# A nanobody against a DUF4242 domain-containing protein

The target is a DUF4242 domain-containing protein from Gammaproteobacteria, and the binder is a nanobody; both chains are numbered sequentially from the first residue shown.

Target sequence: MSYLVMERTFDEPMLDADLARMGERLGPCLQDHSVQWLRSYLSSDRRRMICTFQAPDAEAVRMAYRTAGYPFERVWQAMVLPTDAGLAPPTS

Starting binder sequence: QVQLQESGGGLVQAGGSLRLSCVASGRTISEDLMVWFRQAPGKERKFVAAILGDRPSYAESVKGRFTISRDNAKNTVHLQMNSLKPEDTAVYYCHSLAFRGMINYWGKGTQVTVSS

The two are predicted to dock like this:
């Protein structure tokens, strides 16, 4: 499993109704391709979104979005910094 | 198990009102995007209203007539439907989008029928 970043831009602001429709259509497609949606950052003007995932590879993410019928700009593999944040056990 | 249970549907005359409720169990829905969808016979399921935090949004066809609200203390979402029209006739589904993992939860639906 790898961490993936997806860049999206929108001609019209992404409203909560649009998020609802996207979640309905995209959620099953993400599951079908073993893609786990982690977090997204929606710009204050709602015209840009950065989405992050864990998935087998970038093609799994692209296929999930293509199957659901949603466009995207770019998908690339990433590492998370800081590494292991929140996963490291506390030292006693 | 996470469950969403709708109630409040029924038969009502045009111009009348109904209040739908959706009670969640198995998870707290206060952080979810809560949505009402509806599906008329032979039609695709369509967005009606959503609420995220305190911010509602509505399909154009229901603006000014329907009000979505949330009662976090009761883990419940409501849809107040006023000035009902025959075209509002559908099965109304409660939907929860849990942002972590983009997990969708669905209720079984409640029938709303608006006559004459």
């Amino acid at each position: 499993m790898s961490y993936l970043v997806m860049e999206r831009t929108f001609d019209e602001p992404m409203l909560d109704a649009d998020l609802a429709r996207m979640g309905e259509r995209l959620g099953p497609c993400l599951q079908d391709h073993s893609v786990q949606w982690l977090r997204s950052y929606l710009s204050s003007d709602r015209r840009r979104m950065i989405c992050t995932f864990q998935a087998p590879d970038a093609e799994a993410v692209r296929m999930a979005y293509r199957t659901a019928g949603y466009p995207f700009e770019r998908v690339w593999q990433a590492m998370v910094l800081p590494t292991d944040a929140g996963l490291a056990p506390p030292t006693s | 198990q996470v469950q969403l249970q709708e109630s409040g549907g029924g038969l009502v005359q045009a111009g009348g009102s109904l209040r739908l409720s959706c009670v969640a169990s198995g998870r707290t829905i206060s952080e979810d995007l809560m949505v009402w969808f509806r599906q008329a016979p032979g039609k695709e399921r369509k967005f009606v209203a959503a609420i995220l935090g305190d911010r509602p949004s509505y399909a154009e066809s229901v603006k000014g007539r329907f009000t979505i609200s949330r009662d976090n203390a009761k883990n419940t979402v409501h849809l107040q439907m006023n000035s009902l029209k025959p075209e509002d006739t559908a099965v109304y589904y409660c939907h929860s989008l849990a942002f972590r993992g983009m997990i969708n939860y669905w209720g079984k639906g409640t029938q709303v029928t608006v006559s004459s």

The structures here are computed models, and every change in binding is a prediction, not a measurement.

## CDR3 at positions 104, 99 and 97

In trial 1, the entry for Asn104 to Thr, in CDR3, lists its predicted effect on binding as null. In the starting design the Asn104 side chain hydrogen-bonds to the backbone of the target's Gly23. Thr104 packs against Gly23 instead, while the binder's Phe37, Phe47 and Leu52 lose contacts with Glu24, Ala20 and Asp16 respectively. The new packing may roughly offset what is lost. The starting design remains the parent sequence.

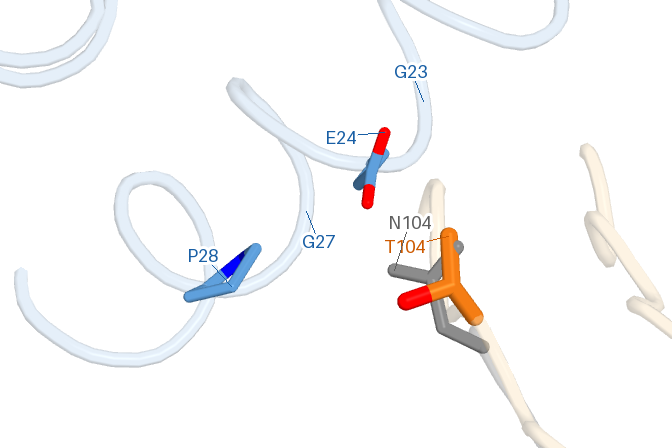
Asn104 to Thr, with the old side chain in gray, the new one in orange and the target's Gly23, Glu24, Gly27 and Pro28 in blue. Throughout, dashed lines are the polar contacts of just the one model drawn; some don't hold up in repeat predictions, and the text doesn't count them.

Status of Phe99 to Thr, trial 2: predicted affinity diminished versus the parent sequence. Phe99 lies in CDR3 and stacks its ring against the target's Trp37, a strand residue. The model finds no dependable position for Thr99. Thr is small and carries a hydroxyl, so it probably cannot replace the greasy aromatic surface that Trp37 meets in the parent. Phe99 stays.

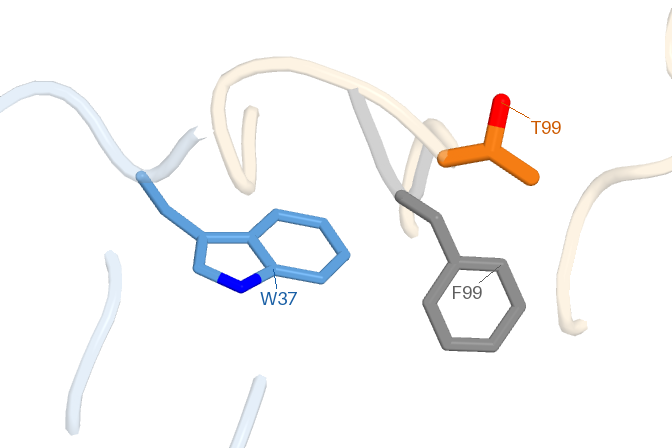
Phe99 to Thr, shown beside the target's Trp37.

Looking at Phe99 to Lys in trial 3, the predicted binding verdict is unfavorable. The parent contact is the same one, Phe99 against Trp37 of the target, and Lys99 is not placed with any confidence. Lys is long enough to reach across, but its charged end is likely a poor exchange for an apolar ring. The parent sequence is again unchanged.

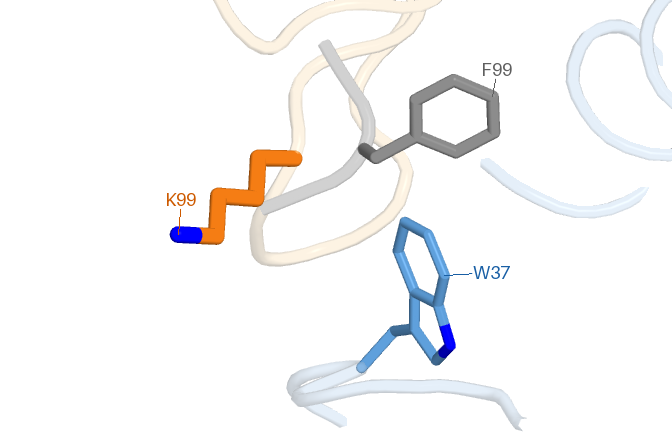
Phe99 to Lys, shown beside the target's Trp37.

With Leu97 to Thr, trial 4, the association of this binder with the target is predicted to deteriorate. Leu97, also in CDR3, rests on the target's Gly23 in a helical stretch. Thr97 has no reliable modelled position. It is shorter and more polar than Leu, so it probably offers less hydrophobic surface to the helix. Leu97 is kept.

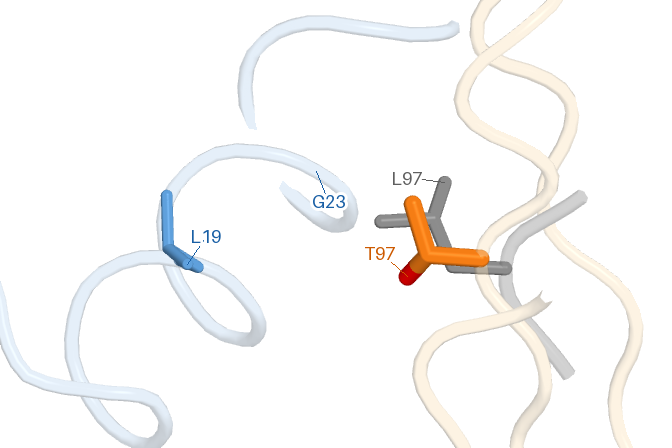
Leu97 to Thr, shown with the target's Leu19 and Gly23.

## CDR2 beside the target's Asp16

On the matter of Ala50 to Gly and Ile51 to His, made together in CDR2 as trial 5, predicted binding improves. Neither original residue holds a steady contact with the target, and Gly50 and His51 each only graze Asp16. The larger changes are in their neighbors: the binder's Phe47 now packs on Asp16 and Ser57 hydrogen-bonds to it, while Val35 and Phe47 lose Ala20 and Phe37 loses Glu24. The smaller Gly50 may let this part of the binder sit closer to Asp16, but the trial cannot divide the gain between the two mutations. Both are carried forward in the new parent sequence.

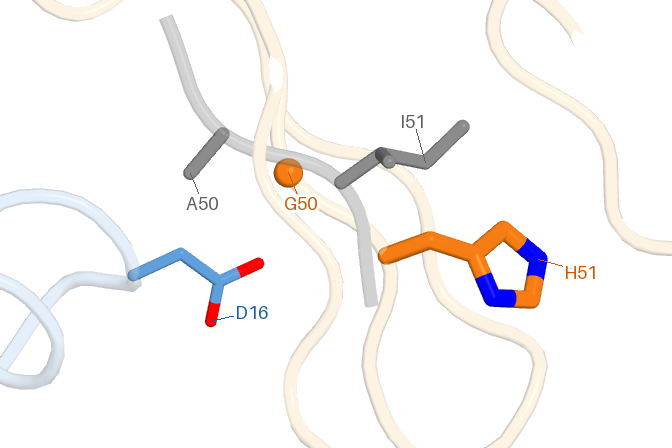
Ala50 to Gly and Ile51 to His, shown with the target's Asp16.

## CDR3 along the target's Trp37 strand

Swapping in Arg100 to Ser, trial 6, is expected to leave the binder an equally good binder of the target. Arg100, in CDR3, makes only light contact with the target's Gln36, Trp37 and Leu38, and Ser100 keeps a light touch on Trp37 alone. With so little contact at stake, there is probably not much to lose. Arg100 stays in the parent sequence.

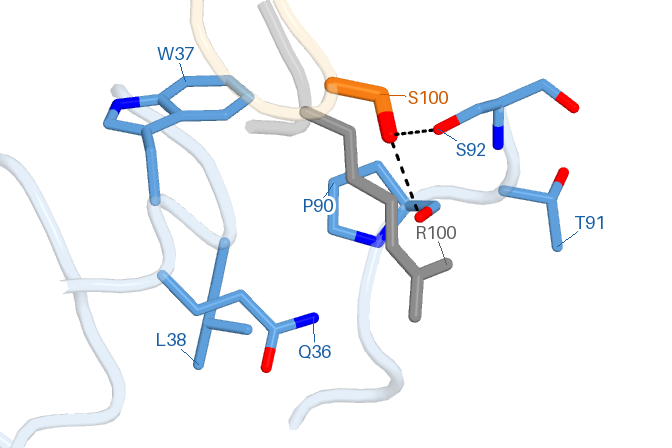
Arg100 to Ser, shown with the target's Gln36, Trp37, Leu38, Pro90, Thr91 and Ser92.

In trial 7, the entry for Gly101 to Thr lists its predicted effect on binding as unfavorable. Gly101 has no side chain, and its backbone hydrogen-bonds to the backbone of the target's Trp37. Thr101 merely brushes Trp37, and that hydrogen bond is gone. The added bulk probably keeps the two backbones from meeting as they did. Gly101 is retained.

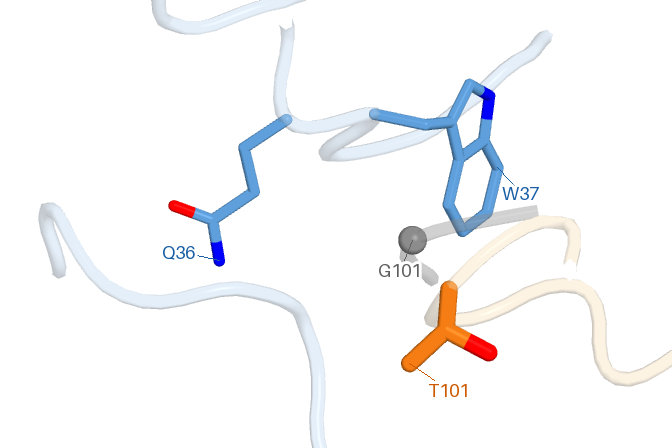
Gly101 to Thr, shown with the target's Gln36 and Trp37.

## CDR1 and CDR2 over the target's helical face

Status of Leu33 to Gln, trial 8: predicted affinity greatly diminished versus the parent sequence. Leu33 is the CDR1 contact, packing on the target's Asp16, Leu19 and Ala20. Gln33 is similar in length, yet the model cannot place it firmly. Its polar amide is likely a poor match for the apolar side chains of Leu19 and Ala20. Leu33 stays.

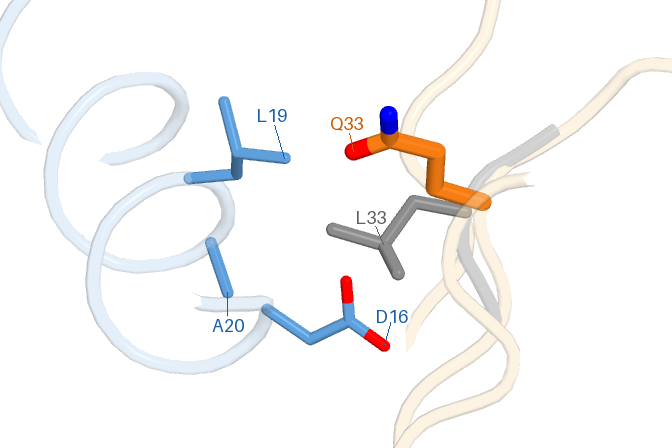
Leu33 to Gln, with the variant laid onto the earlier design's pose beside the target's Asp16, Leu19 and Ala20.

Looking at Gly50 to Leu in trial 9, the predicted binding verdict is strongly unfavorable. Gly50, in CDR2, makes only slight contact with Asp16 of the target, so little direct contact is at risk. Leu50 has no trustworthy position in the model. A likely reason is size: a bulky side chain may not fit where Gly lies so near the target. Gly50 is kept.

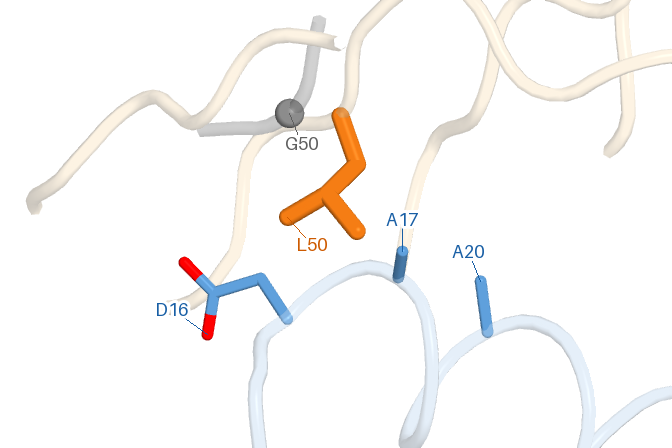
Gly50 to Leu, shown with the target's Asp16, Ala17 and Ala20.

With Leu33 to Gly, trial 10, the association of this binder with the target is predicted to deteriorate sharply. The mutation removes the whole side chain that packs on the target's Asp16, Leu19 and Ala20, and Gly33 is not confidently placed. The loss of apolar bulk is the probable cause. Leu33 remains in the parent sequence.

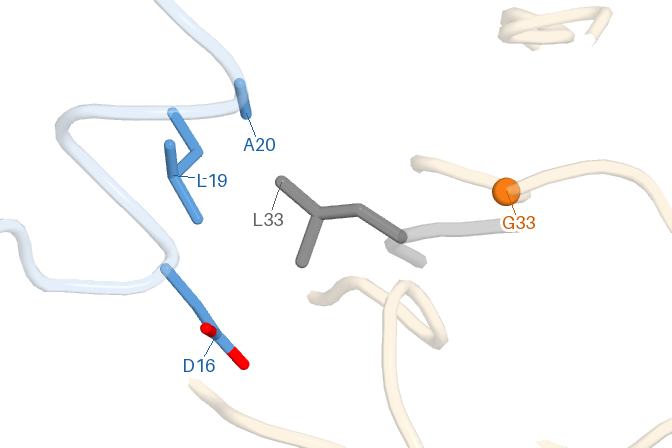
Leu33 to Gly, shown with the target's Asp16, Leu19 and Ala20.

On the matter of Ser57 to Leu in CDR2 and Leu97 to Met in CDR3, made together as trial 11, predicted binding suffers heavily. In the parent, Ser57 both hydrogen-bonds to and packs against the target's Asp16, while Leu97 packs on Gly23. Neither replacement settles into a clear position. The Leu57 side chain cannot hydrogen-bond to Asp16, which may contribute, but the two mutations are not separated. Neither is carried forward.

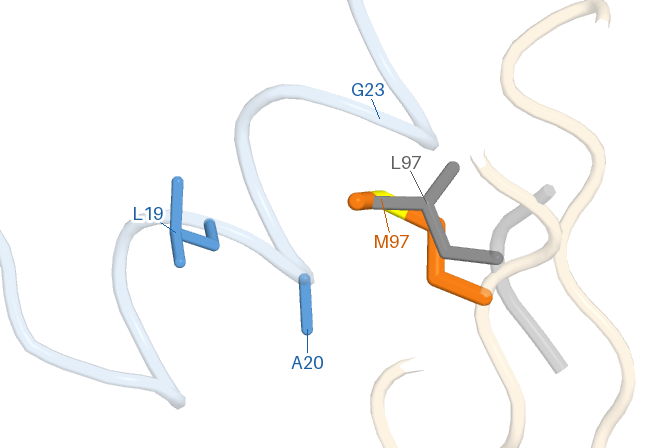
The Leu97 to Met part of the pair, shown with the target's Leu19, Ala20 and Gly23.

## CDR3 across from the target's Glu24

Swapping in Asn104 to Thr, trial 12, is expected to leave the binder a stronger binder of the target. This is the mutation of trial 1, now tried with Gly50 and His51 in place. Asn104 hydrogen-bonds to the backbone of Gly23 and packs on Glu24; Thr104 packs on both and hydrogen-bonds to Glu24. The binder's His95 and Trp106 also gain hydrogen bonds to Glu24, while Gly101 loses its backbone bond to Trp37. More polar partners for the acidic Glu24 probably help. Thr104 joins the parent sequence.

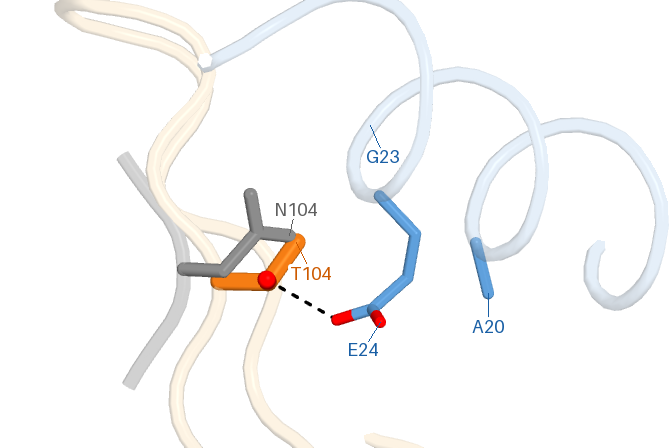
Asn104 to Thr in the design with Gly50 and His51, shown with the target's Ala20, Gly23 and Glu24.

## CDR2 and CDR3 changed together

In trial 13, the entry for Ser57 to Thr in CDR2 with Arg100 to Gly in CDR3 lists its predicted effect on binding as strongly unfavorable. Thr57 keeps the hydrogen bond to the target's Asp16 and adds packing there, so that contact does not explain the drop. Arg100 packs on Trp37 in this parent, whereas Gly100 scarcely reaches it, and the binder's Arg55 now sits near the target's like-charged Arg46. The lost Arg100 packing may matter, but the pair cannot be untangled. The parent sequence stands.

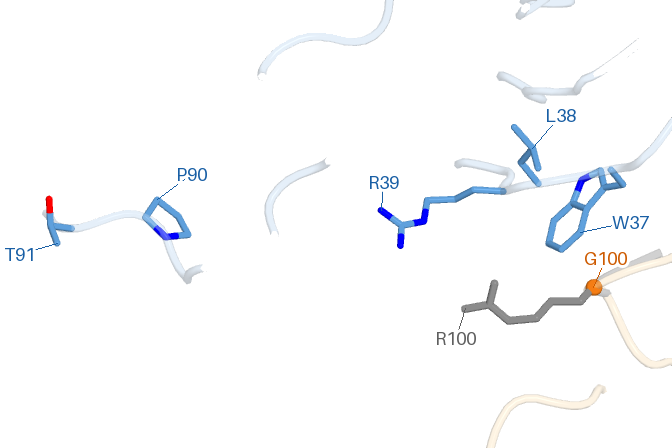
The Arg100 to Gly part of the pair, shown with the target's Trp37, Leu38, Arg39, Pro90 and Thr91.

Status of Leu52 to Gln in CDR2 with Leu97 to Tyr in CDR3, trial 14: predicted affinity greatly diminished versus the parent sequence. Leu52 lightly touches the target's Asp16, Leu19 and Arg46, and Leu97 packs on Gly23. Both new side chains are left without a dependable position. Each brings a polar group to a place held by Leu, which may be costly, though the share of each is unknown. Both Leu residues stay.

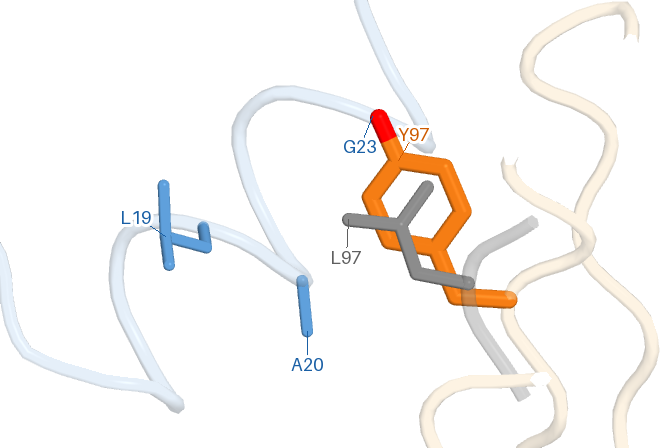
The Leu97 to Tyr part of the pair, shown with the target's Leu19, Ala20 and Gly23.

## CDR3 from position 97 to position 102

Looking at Leu97 to Ile in trial 15, the predicted binding verdict is strongly unfavorable. Ile is as apolar as Leu and the same size, but it packs on the target's Ala20 rather than Gly23, and the binder's His95 loses its own packing on Ala20. The different branching of Ile probably gives the wrong shape here. Leu97 is retained.

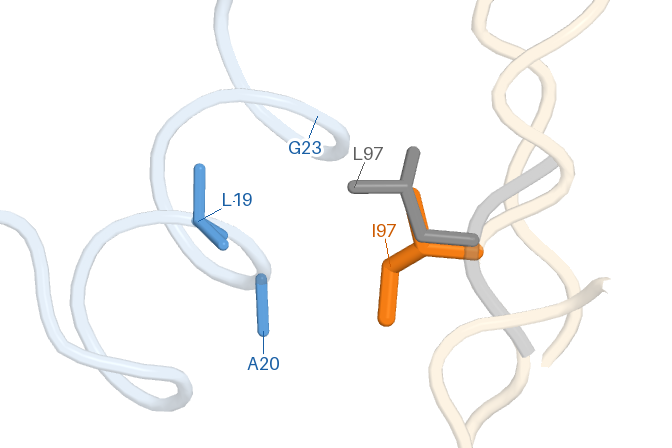
Leu97 to Ile, shown with the target's Leu19, Ala20 and Gly23.

With Gly101 to Glu, trial 16, the association of this binder with the target is predicted to deteriorate. Gly101 only skims Trp37 in this parent; Glu101 skims the target's Gln31 instead, and His95 loses its hydrogen bond to Glu24. As with Thr at this position, a side chain of any real size probably disturbs the close approach. Gly101 stays.

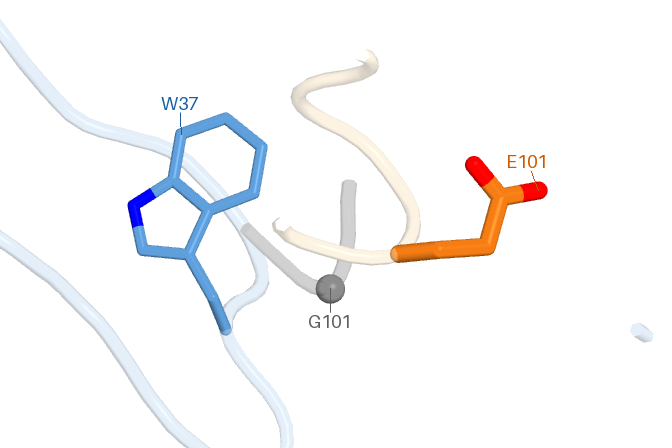
Gly101 to Glu, shown beside the target's Trp37.

On the matter of Met102 to Leu, trial 17, predicted binding improves. Met102 packs on the target's Leu30 and Trp37. Leu102 touches both and adds Gly23, Leu26 and Gly27, and Gly101 regains its backbone hydrogen bond with Trp37. In exchange, His95 packs on Glu24 but loses its hydrogen bond there and its packing on Ala20, and Leu97 gives up Gly23. The compact, branched Leu probably fills this apolar pocket better than the slimmer Met. Leu102 enters the parent sequence.

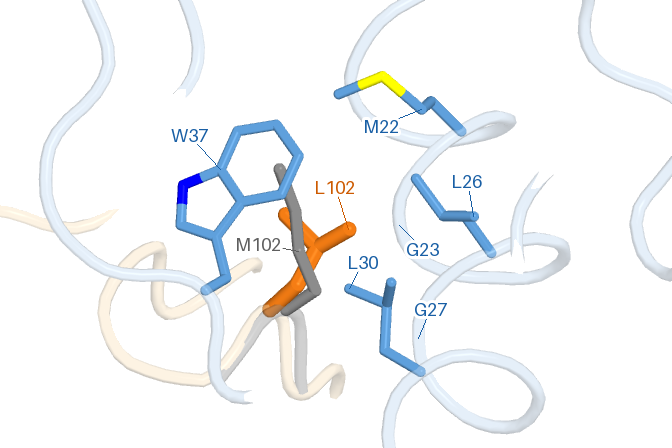
Met102 to Leu, shown with the target's Met22, Gly23, Leu26, Gly27, Leu30 and Trp37.

Swapping in Phe99 to Tyr, trial 18, is expected to leave the binder a much weaker binder of the target. Phe99 touches Trp37 and Leu38 only lightly in this parent, and Tyr99 has no firm position. Tyr keeps the aromatic ring, so the added hydroxyl is the likely problem, though such light contacts do not account for so large a drop. Phe99 stays.

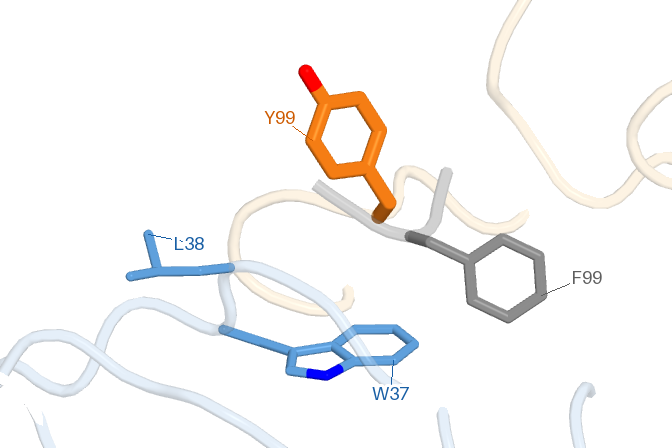
Phe99 to Tyr, shown with the target's Trp37 and Leu38.

## The final design

The best design overall is the parent sequence left by trial 17, with Gly50, His51, Leu102 and Thr104. It is predicted to bind far better than the starting design.

Final binder sequence: QVQLQESGGGLVQAGGSLRLSCVASGRTISEDLMVWFRQAPGKERKFVAGHLGDRPSYAESVKGRFTISRDNAKNTVHLQMNSLKPEDTAVYYCHSLAFRGLITYWGKGTQVTVSS

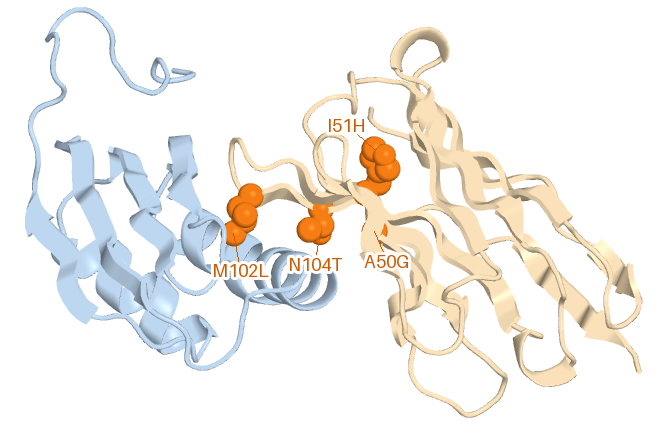
The whole final complex, with the target in pale blue, the binder in pale orange and the side chains that differ from the start as orange spheres.

## What this target wants from a binder

The predictions favor an apolar core facing the target's helical residues, edged by polar contacts to its acids. Leu33 should stay a full-sized apolar residue over Leu19 and Ala20, since both Gln and Gly are predicted to be very costly. Position 102 favors Leu over Met, against Leu26, Leu30 and Trp37. Leu97 looks exacting: Thr and even Ile lose on their own, and Met and Tyr appear only in losing pairs. Phe99 is best left alone, because Thr, Lys and Tyr all weaken predicted binding.

Position 101 favors Gly, whose backbone can pair with that of Trp37. Position 50 also favors a small residue: Gly arrives in a winning pair with His51, and Leu in its place is strongly disfavored. Near Glu24, Thr104 helps once Gly50 and His51 are present, but not before. Ser57 suits Asp16 through its hydrogen bond, although its replacements were tested only in pairs. Arg100 tolerates Ser, at least in the parent of trial 6.

What to avoid, then, is polarity at the apolar positions 33, 97 and 99, and bulk at 50 and 101. Arg55 still lies near the like-charged Arg46 of the target in the final model, a possible weakness that no trial here tests directly.